Reading a minibinder interface on a TfoX N-terminal domain

The target, a TfoX N-terminal domain-containing protein: MAPAVYNPGHKAVLDDLLLALPGVEPGKMFGYPAYYVKGKLFACVYENGVGIKVPAAMAAKRAGQPGITWFVPLGRRQMKEWIRIDRDTSEEYRNDKEIFSAAIAYVSTLAK

The starting minibinder, 63 residues long: SLEYTPDAERDYKMILKVLKVIKEGKPFDDEESEMYEQVSLFAYRAIVYAKFFLEKGITVEVN

Structure prediction before any mutation:
């Protein structure tokens, strides 16, 4: 059985970027680094990319922009709220802060 | 290869909880819905985890 494969550099940048934000907590999910707000998953580090949960309308708008595709770790089934962001270097995720902030805000509205 | 760790045990407990709720036919509460989303997002890995724990005979507590 293969271990979870993820980019440690991406994890280091996301830890630095996201754990400084109010209410964000780190964890792991099936071996992948994961980030939670109010106990709900909003982002993970997966292979050479990052998965992010955003409102479905935002996901549909952003899918197809440079480096942004649908996040489909379960074969061919698309989850309407999950996008994948691929960047050539880990530091480039600092340029995606607006997307991460939208994810945190959205997922926070889902918590009871 | 997958190894036993507290993180892997946590993930396996989550799988078992989701399966239990599905088998009982009850609506998911908020916490269970979050577990369901995580298991669904990585269903292939969840199957691998379930197979590993079952083959090793590792028993975990599920609430």
């Amino acid at each position: 059985m293969a271990p979870a494969v993820y980019n440690p550099g991406h994890k280091a940048v996301l830890d630095d970027l996201l754990l400084a934000l109010p209410g964000v907590e780190p964890g792991k999910m099936f071996g992948y680094p994961a980030y939670y707000v109010k106990g709900k998953l909003f982002a993970c580090v997966y292979e050479n990319g990052v998965g992010i949960k955003v409102p479905a309308a935002m996901a549909a708008k952003r899918a197809g922009q440079p480096g942004i595709t649908w996040f489909v770790p379960l074969g061919r089934r698309q989850m309407k709220e999950w996008i994948r962001i691929d960047r050539d270097t880990s530091e480039e995720y600092r340029n995606d802060k607006e997307i991460f902030s939208a994810a945190i805000a959205y997922v926070s509205t889902l918590a009871k | 290869s997958l190894e036993y760790t507290p993180d892997a045990e946590r993930d396996y407990k989550m799988i078992l909880k989701v399966l239990k709720v599905i088998k009982e036919g009850k609506p998911f509460d908020d916490e269970e819905s979050e577990m369901y989303e995580q298991v669904s997002l990585f269903a292939y890995r969840a199957i691998v985890y379930a197979k590993f724990f079952l083959e090793k005979g590792i028993t975990v507590e599920v609430n």

The site combines strand residues of the target, including Met29, Tyr32, Lys40, Lys53 and Trp82, with loops carrying Phe30, Leu74 and Met79, and the N-terminus. The binder meets it mainly through its second helix, helped by the first. All structures and effects here are model predictions, untested by experiment.

We begin with Q38N, in the second helix, where Gln38 lies against target Met29 and Leu41 and hydrogen-bonds to Tyr36. With Q38N, the binder is predicted to bind more tightly, and this becomes the current lead. Asn38 keeps only the Met29 contact, so a shorter side chain may simply fit better.

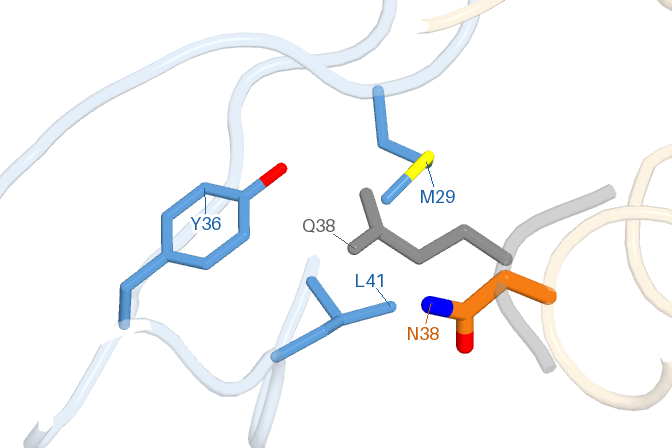
Q38N beside target Met29, Tyr36 and Leu41, with the old side chain gray, the new one orange and target residues blue. Throughout, dashed lines are the polar contacts of just the one model drawn; a bond that most other predictions lack is treated as absent in the text.

E37W replaces a glutamate that forms a salt bridge with target Lys53 and a hydrogen bond with Trp82, though it sits near the like-charged Glu81. The model flags a possible affinity loss. Trp37 merely grazes target Leu74, and giving up the polar pairing probably outweighs any relief from repulsion.

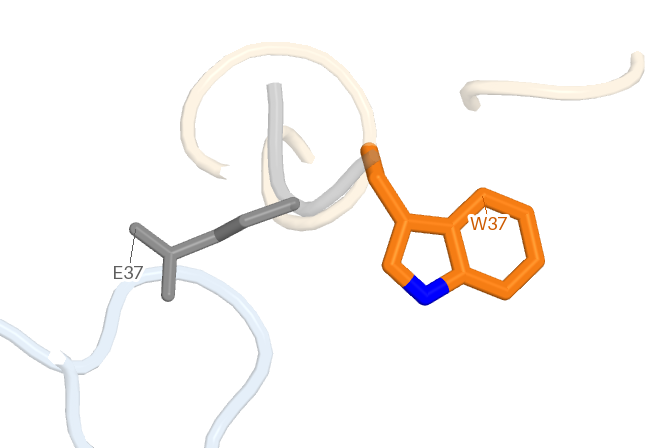
E37W, with the old binder laid onto the new pose and no target residue near enough to draw.

L2W, E34W and Y49G come together. Binder Leu2 touches target Met1, Glu34 pairs with Lys40, and Tyr49 rests on Phe30 while hydrogen-bonding to the Gly31 backbone. Predicted binding falls far behind the current lead's. No reliable pose emerges, so we cannot apportion blame.

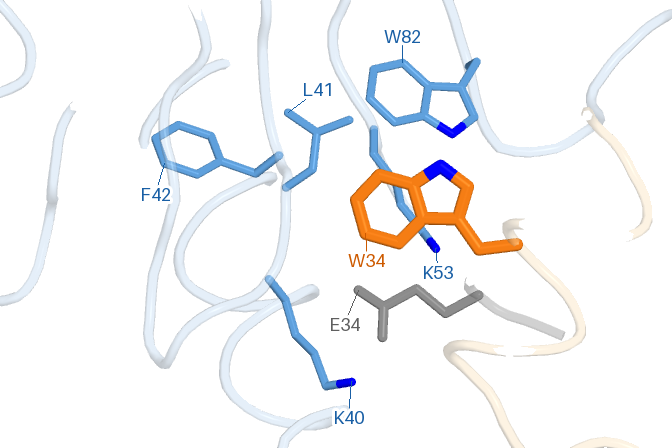
E34W laid onto the earlier design's pose, near target Lys40, Leu41, Phe42, Lys53 and Trp82.

E37I, A46E and F52V alter the partner of target Lys53, an alanine against Phe30, and a phenylalanine against Met1. The computed consequence is greatly weakened binding. The model cannot place this binder with confidence; a lost salt bridge and a charge pressed against an aromatic ring are both plausible causes.

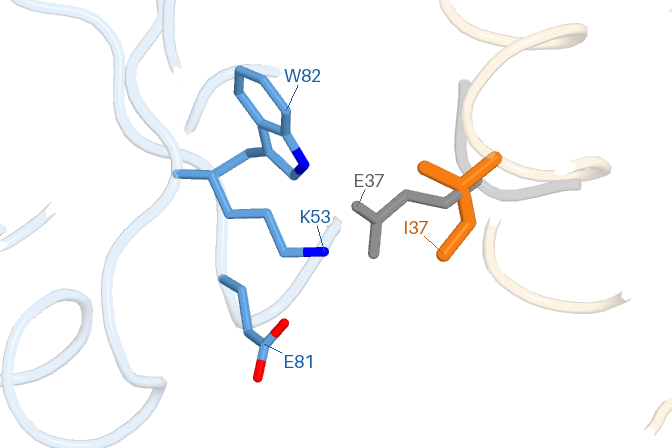
E37I laid onto the earlier design's pose, near target Lys53, Glu81 and Trp82.

Next are Y44E and R45M. Binder Tyr44 brushes target Leu74, while Arg45 lies on Ala4, Phe30 and Tyr32 and hydrogen-bonds to the backbone of Ala2 and Phe30. With this pair, the modelled binder appears to bind more tightly, and both substitutions are kept. Glu44 settles against target Leu74, despite nearby Glu47, and Met45 against Pro3, Ala4 and Tyr32. Methionine may suit that nonpolar patch, but the two effects cannot be separated.

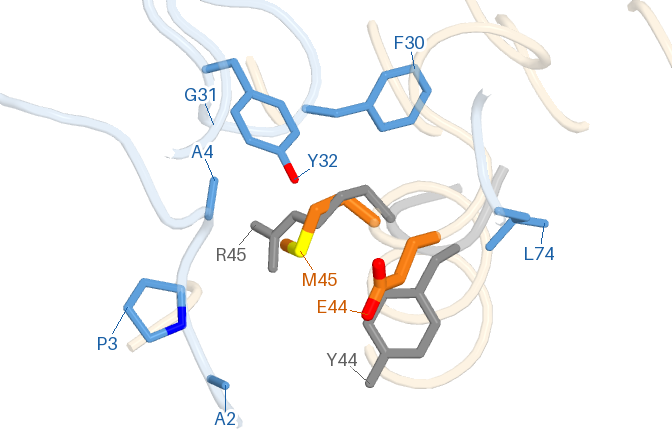
R45M and Y44E among target Pro3, Ala4, Phe30, Tyr32 and Leu74.

D11I and S40W involve both helices. Binder Asp11 touches target Met29 and Phe30 and hydrogen-bonds to the latter's backbone; Ser40 touches Met79. The prediction flags a large affinity loss. Ile11 retains the Phe30 contact without the hydrogen bond, and Trp40 meets target Arg77 instead of Met79. Either change could be costly.

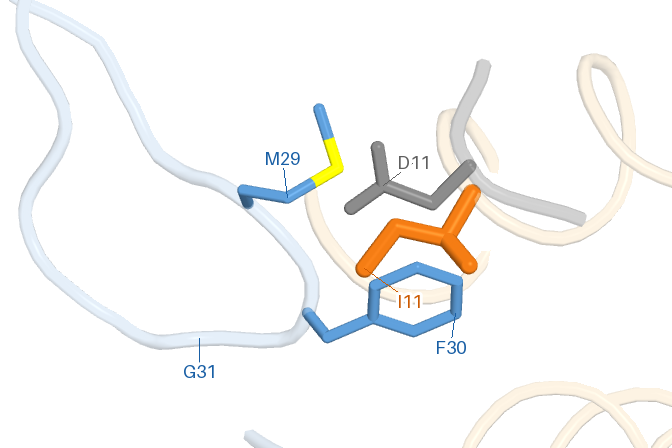
D11I beside target Met29, Phe30 and Gly31.

V39A, M45L and F52V change nonpolar residues: Val39 on target Phe30, Met45 on Pro3, Ala4 and Tyr32, and Phe52 on Met1. Computed binding trails the current lead's by a wide margin. There is no trustworthy pose to inspect, though shrinking or reshaping these side chains could leave gaps.

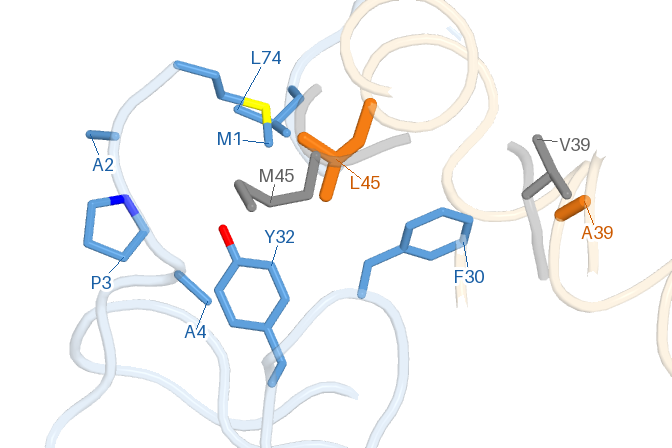
M45L and V39A with target Met1 through Ala4, Phe30, Tyr32 and Leu74.

A43K lengthens and charges a residue that touches target Leu74. The predicted consequence is weakened binding. Lys43 hardly reaches Leu74, and binder Val39 and Ser40 lose their contacts. A positive charge may be ill suited to a spot beside a leucine and near target Arg77.

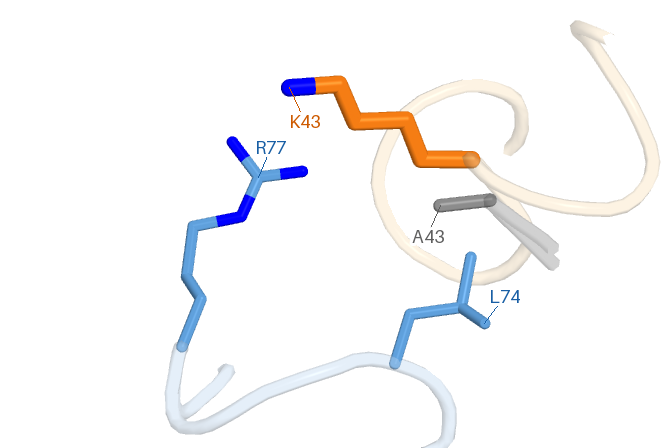
A43K near target Leu74 and Arg77.

D11E adds one methylene to the aspartate beside target Met29 and Phe30. With D11E, the binder is expected to bind less tightly. Glu11 makes the same contacts, but neighboring Arg10 loses its hydrogen bond to the target's Lys28 backbone. Even a conservative substitution can apparently disturb the residue next door.

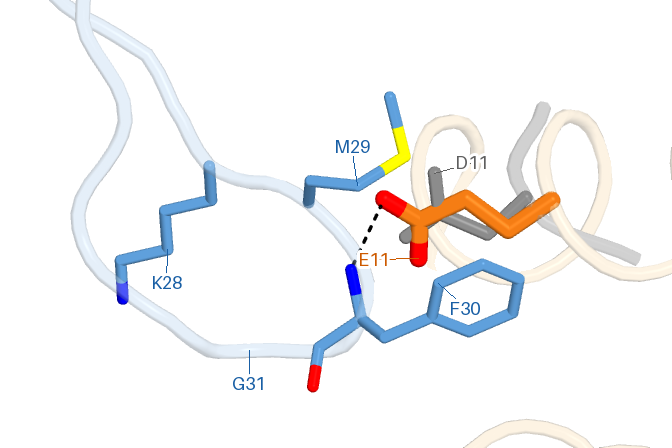
D11E beside target Lys28, Met29, Phe30 and Gly31.

A8M changes a first-helix residue with no persistent target contact. The model flags a possible affinity gain, and Met8 joins the current lead. It makes no lasting contact either, although binder Leu2 now reaches target Pro3. The effect may be indirect; the contacts leave it largely unexplained.

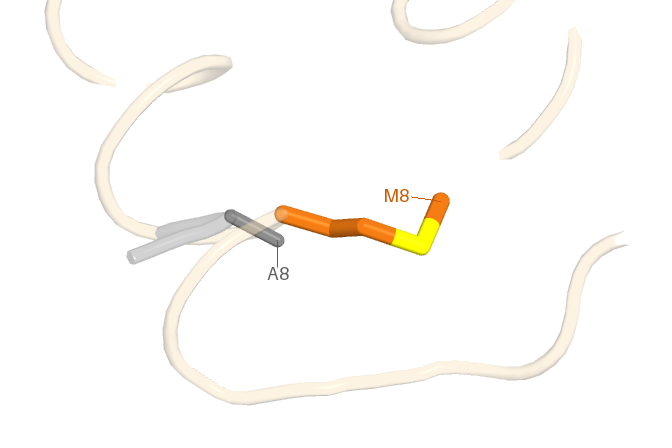
A8M, with no target residue near enough to draw.

F42M replaces the ring nestled among target Met29, Phe30, Tyr32, Leu41, Cys44 and Tyr46. Predicted binding by this variant falls short of the current lead's. Met42 reaches all of these except Leu41, but a flexible chain probably fills this aromatic pocket less well than a rigid ring.

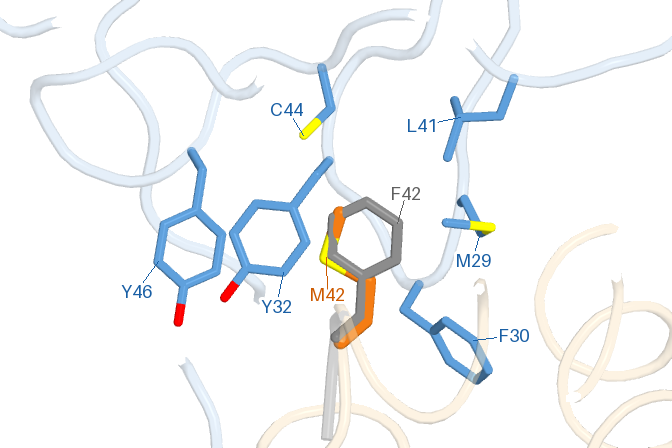
F42M among target Met29, Phe30, Tyr32, Leu41, Cys44 and Tyr46.

L41M alters the binder's own Leu41, which sits against target Phe71, Met79 and Trp82. The computed result is weaker binding. Met41 trades Met79 for Pro73, and binder Asp11, Glu37 and Phe42 each give up some packing. Leucine's compact branch may seat the helix better.

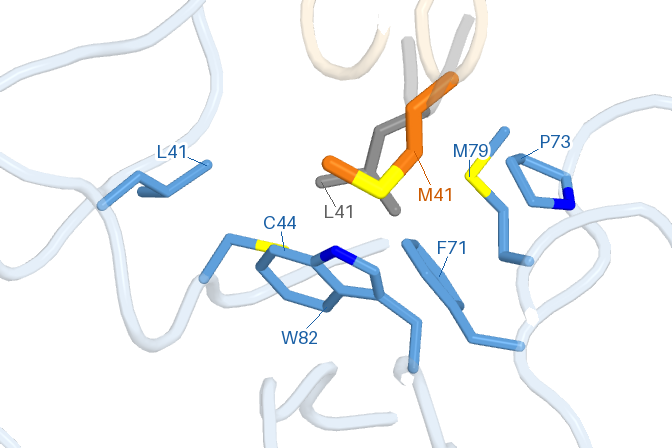
L41M with target Phe71, Pro73, Met79 and Trp82.

E34F and K51Q change the glutamate paired with target Lys40 and a lysine touching Met1. With these, the binder appears in the model to bind less tightly. Gln51 still touches Met1, while Phe34 lies against target Lys40 and Leu110 but cannot form a salt bridge. That loss is the likelier cause, though it is not isolated.

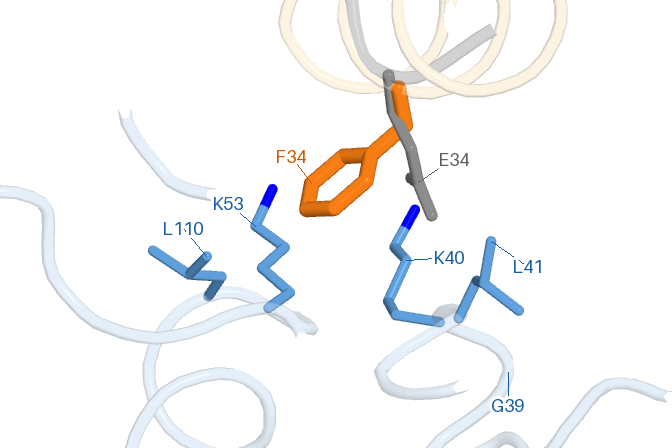
E34F near target Lys40, Leu41, Lys53 and Leu110.

N38S further shortens the residue against target Met29. The prediction flags little or no change in affinity, and the current lead keeps Asn38. Ser38 preserves the contact, and although new interactions appear elsewhere, including binder Asp30 with target Lys112, they bring no clear advantage. Either small polar residue seems to serve.

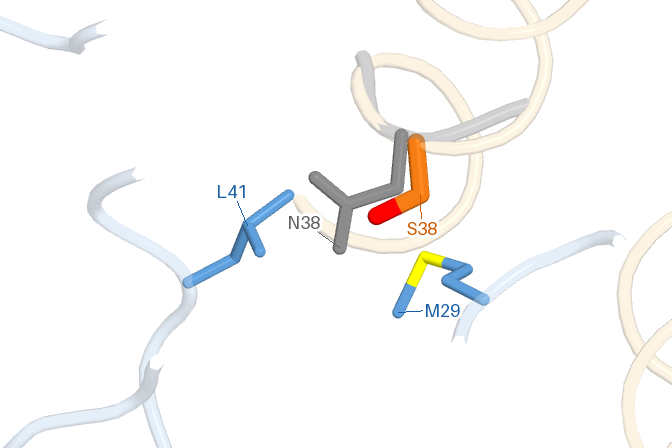
N38S beside target Met29 and Leu41.

L41Y, E44D and E55V modify the leucine against target Phe71, Met79 and Trp82, and the glutamates touching Leu74 and Met1. Modelled binding lags far behind the current lead's. Tyr41 leaves Phe71 and hydrogen-bonds to Trp82, which binder Glu37 no longer contacts. Asp44 scarcely touches Leu74, and Val55 loses Met1. Any of these losses might outweigh the new hydrogen bond.

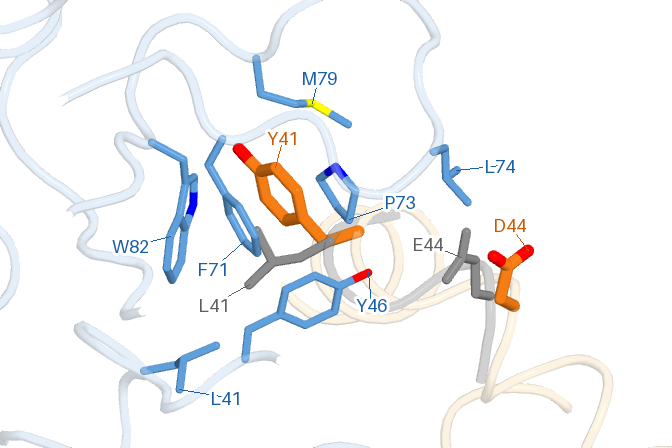
L41Y and E44D near target Phe71, Pro73, Leu74, Met79 and Trp82.

I15N, E44H and Y49F affect an isoleucine on target Phe30, the glutamate on Leu74, and the tyrosine that hydrogen-bonds to the Gly31 backbone. The predicted consequence is much weaker binding. No dependable pose results. Removing the tyrosine's hydroxyl could matter, but so could either accompanying substitution.

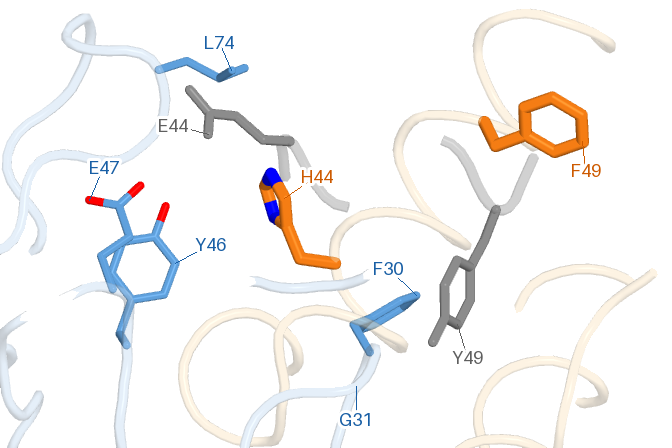
E44H and Y49F laid onto the earlier design's pose, near target Phe30, Gly31, Glu47 and Leu74.

I15Q, E34D and A43L change the residues touching target Phe30, Lys40 and Leu74, respectively. With this set, the binder is predicted to bind more tightly, and all are kept. Gln15 only skims Phe30, which binder Met14 now contacts. Asp34 preserves the salt bridge, and Leu43 offers Leu74 a larger nonpolar partner. Binder Glu37 lets go of Trp82 and lies against Lys53. No single substitution can claim the gain.

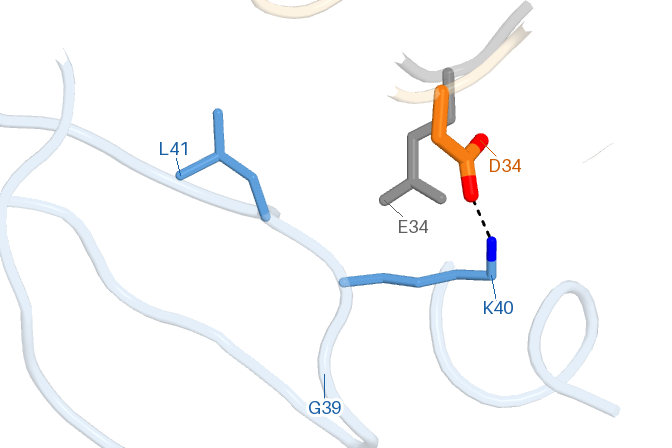
E34D beside target Gly39, Lys40 and Leu41.

That variant is the best overall, carrying A8M, I15Q, E34D, Q38N, A43L, Y44E and R45M. It has a confidently modelled interface and is predicted to bind far better than the starting design.

Its sequence: SLEYTPDMERDYKMQLKVLKVIKEGKPFDDEESDMYENVSLFLEMAIVYAKFFLEKGITVEVN

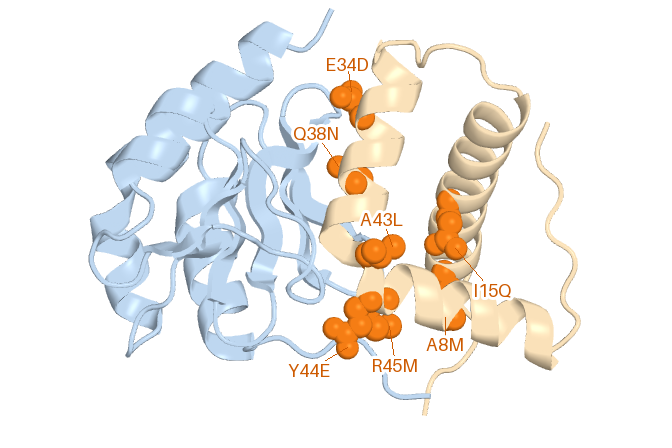
The final complex, with the target pale blue, the binder pale orange and side chains that differ from the start as orange spheres.

The predictions favor a well-fitted nonpolar center on the binder's second helix: phenylalanine at 42 in the pocket around target Met29, Phe30 and Tyr32, and leucine at 41 against Phe71, Met79 and Trp82. Methionine does worse at both. Support is less direct for Met45 over target Pro3 and Ala4, Leu43 and Glu44 beside Leu74, and Val39, Ala46 and Tyr49 around Phe30, since these change only in combinations.

Around that center, the predictions favor acidic residues at binder positions 34 and 37 facing target Lys40 and Lys53, aspartate at 11 for the Phe30 backbone, and a small polar residue at 38. Methionine at 8 helps for unclear reasons. They argue against trading those acids for hydrophobic bulk, lengthening Asp11 or placing lysine at 43, and, more tentatively, against thinning the contacts with target Phe30 and Met1 together.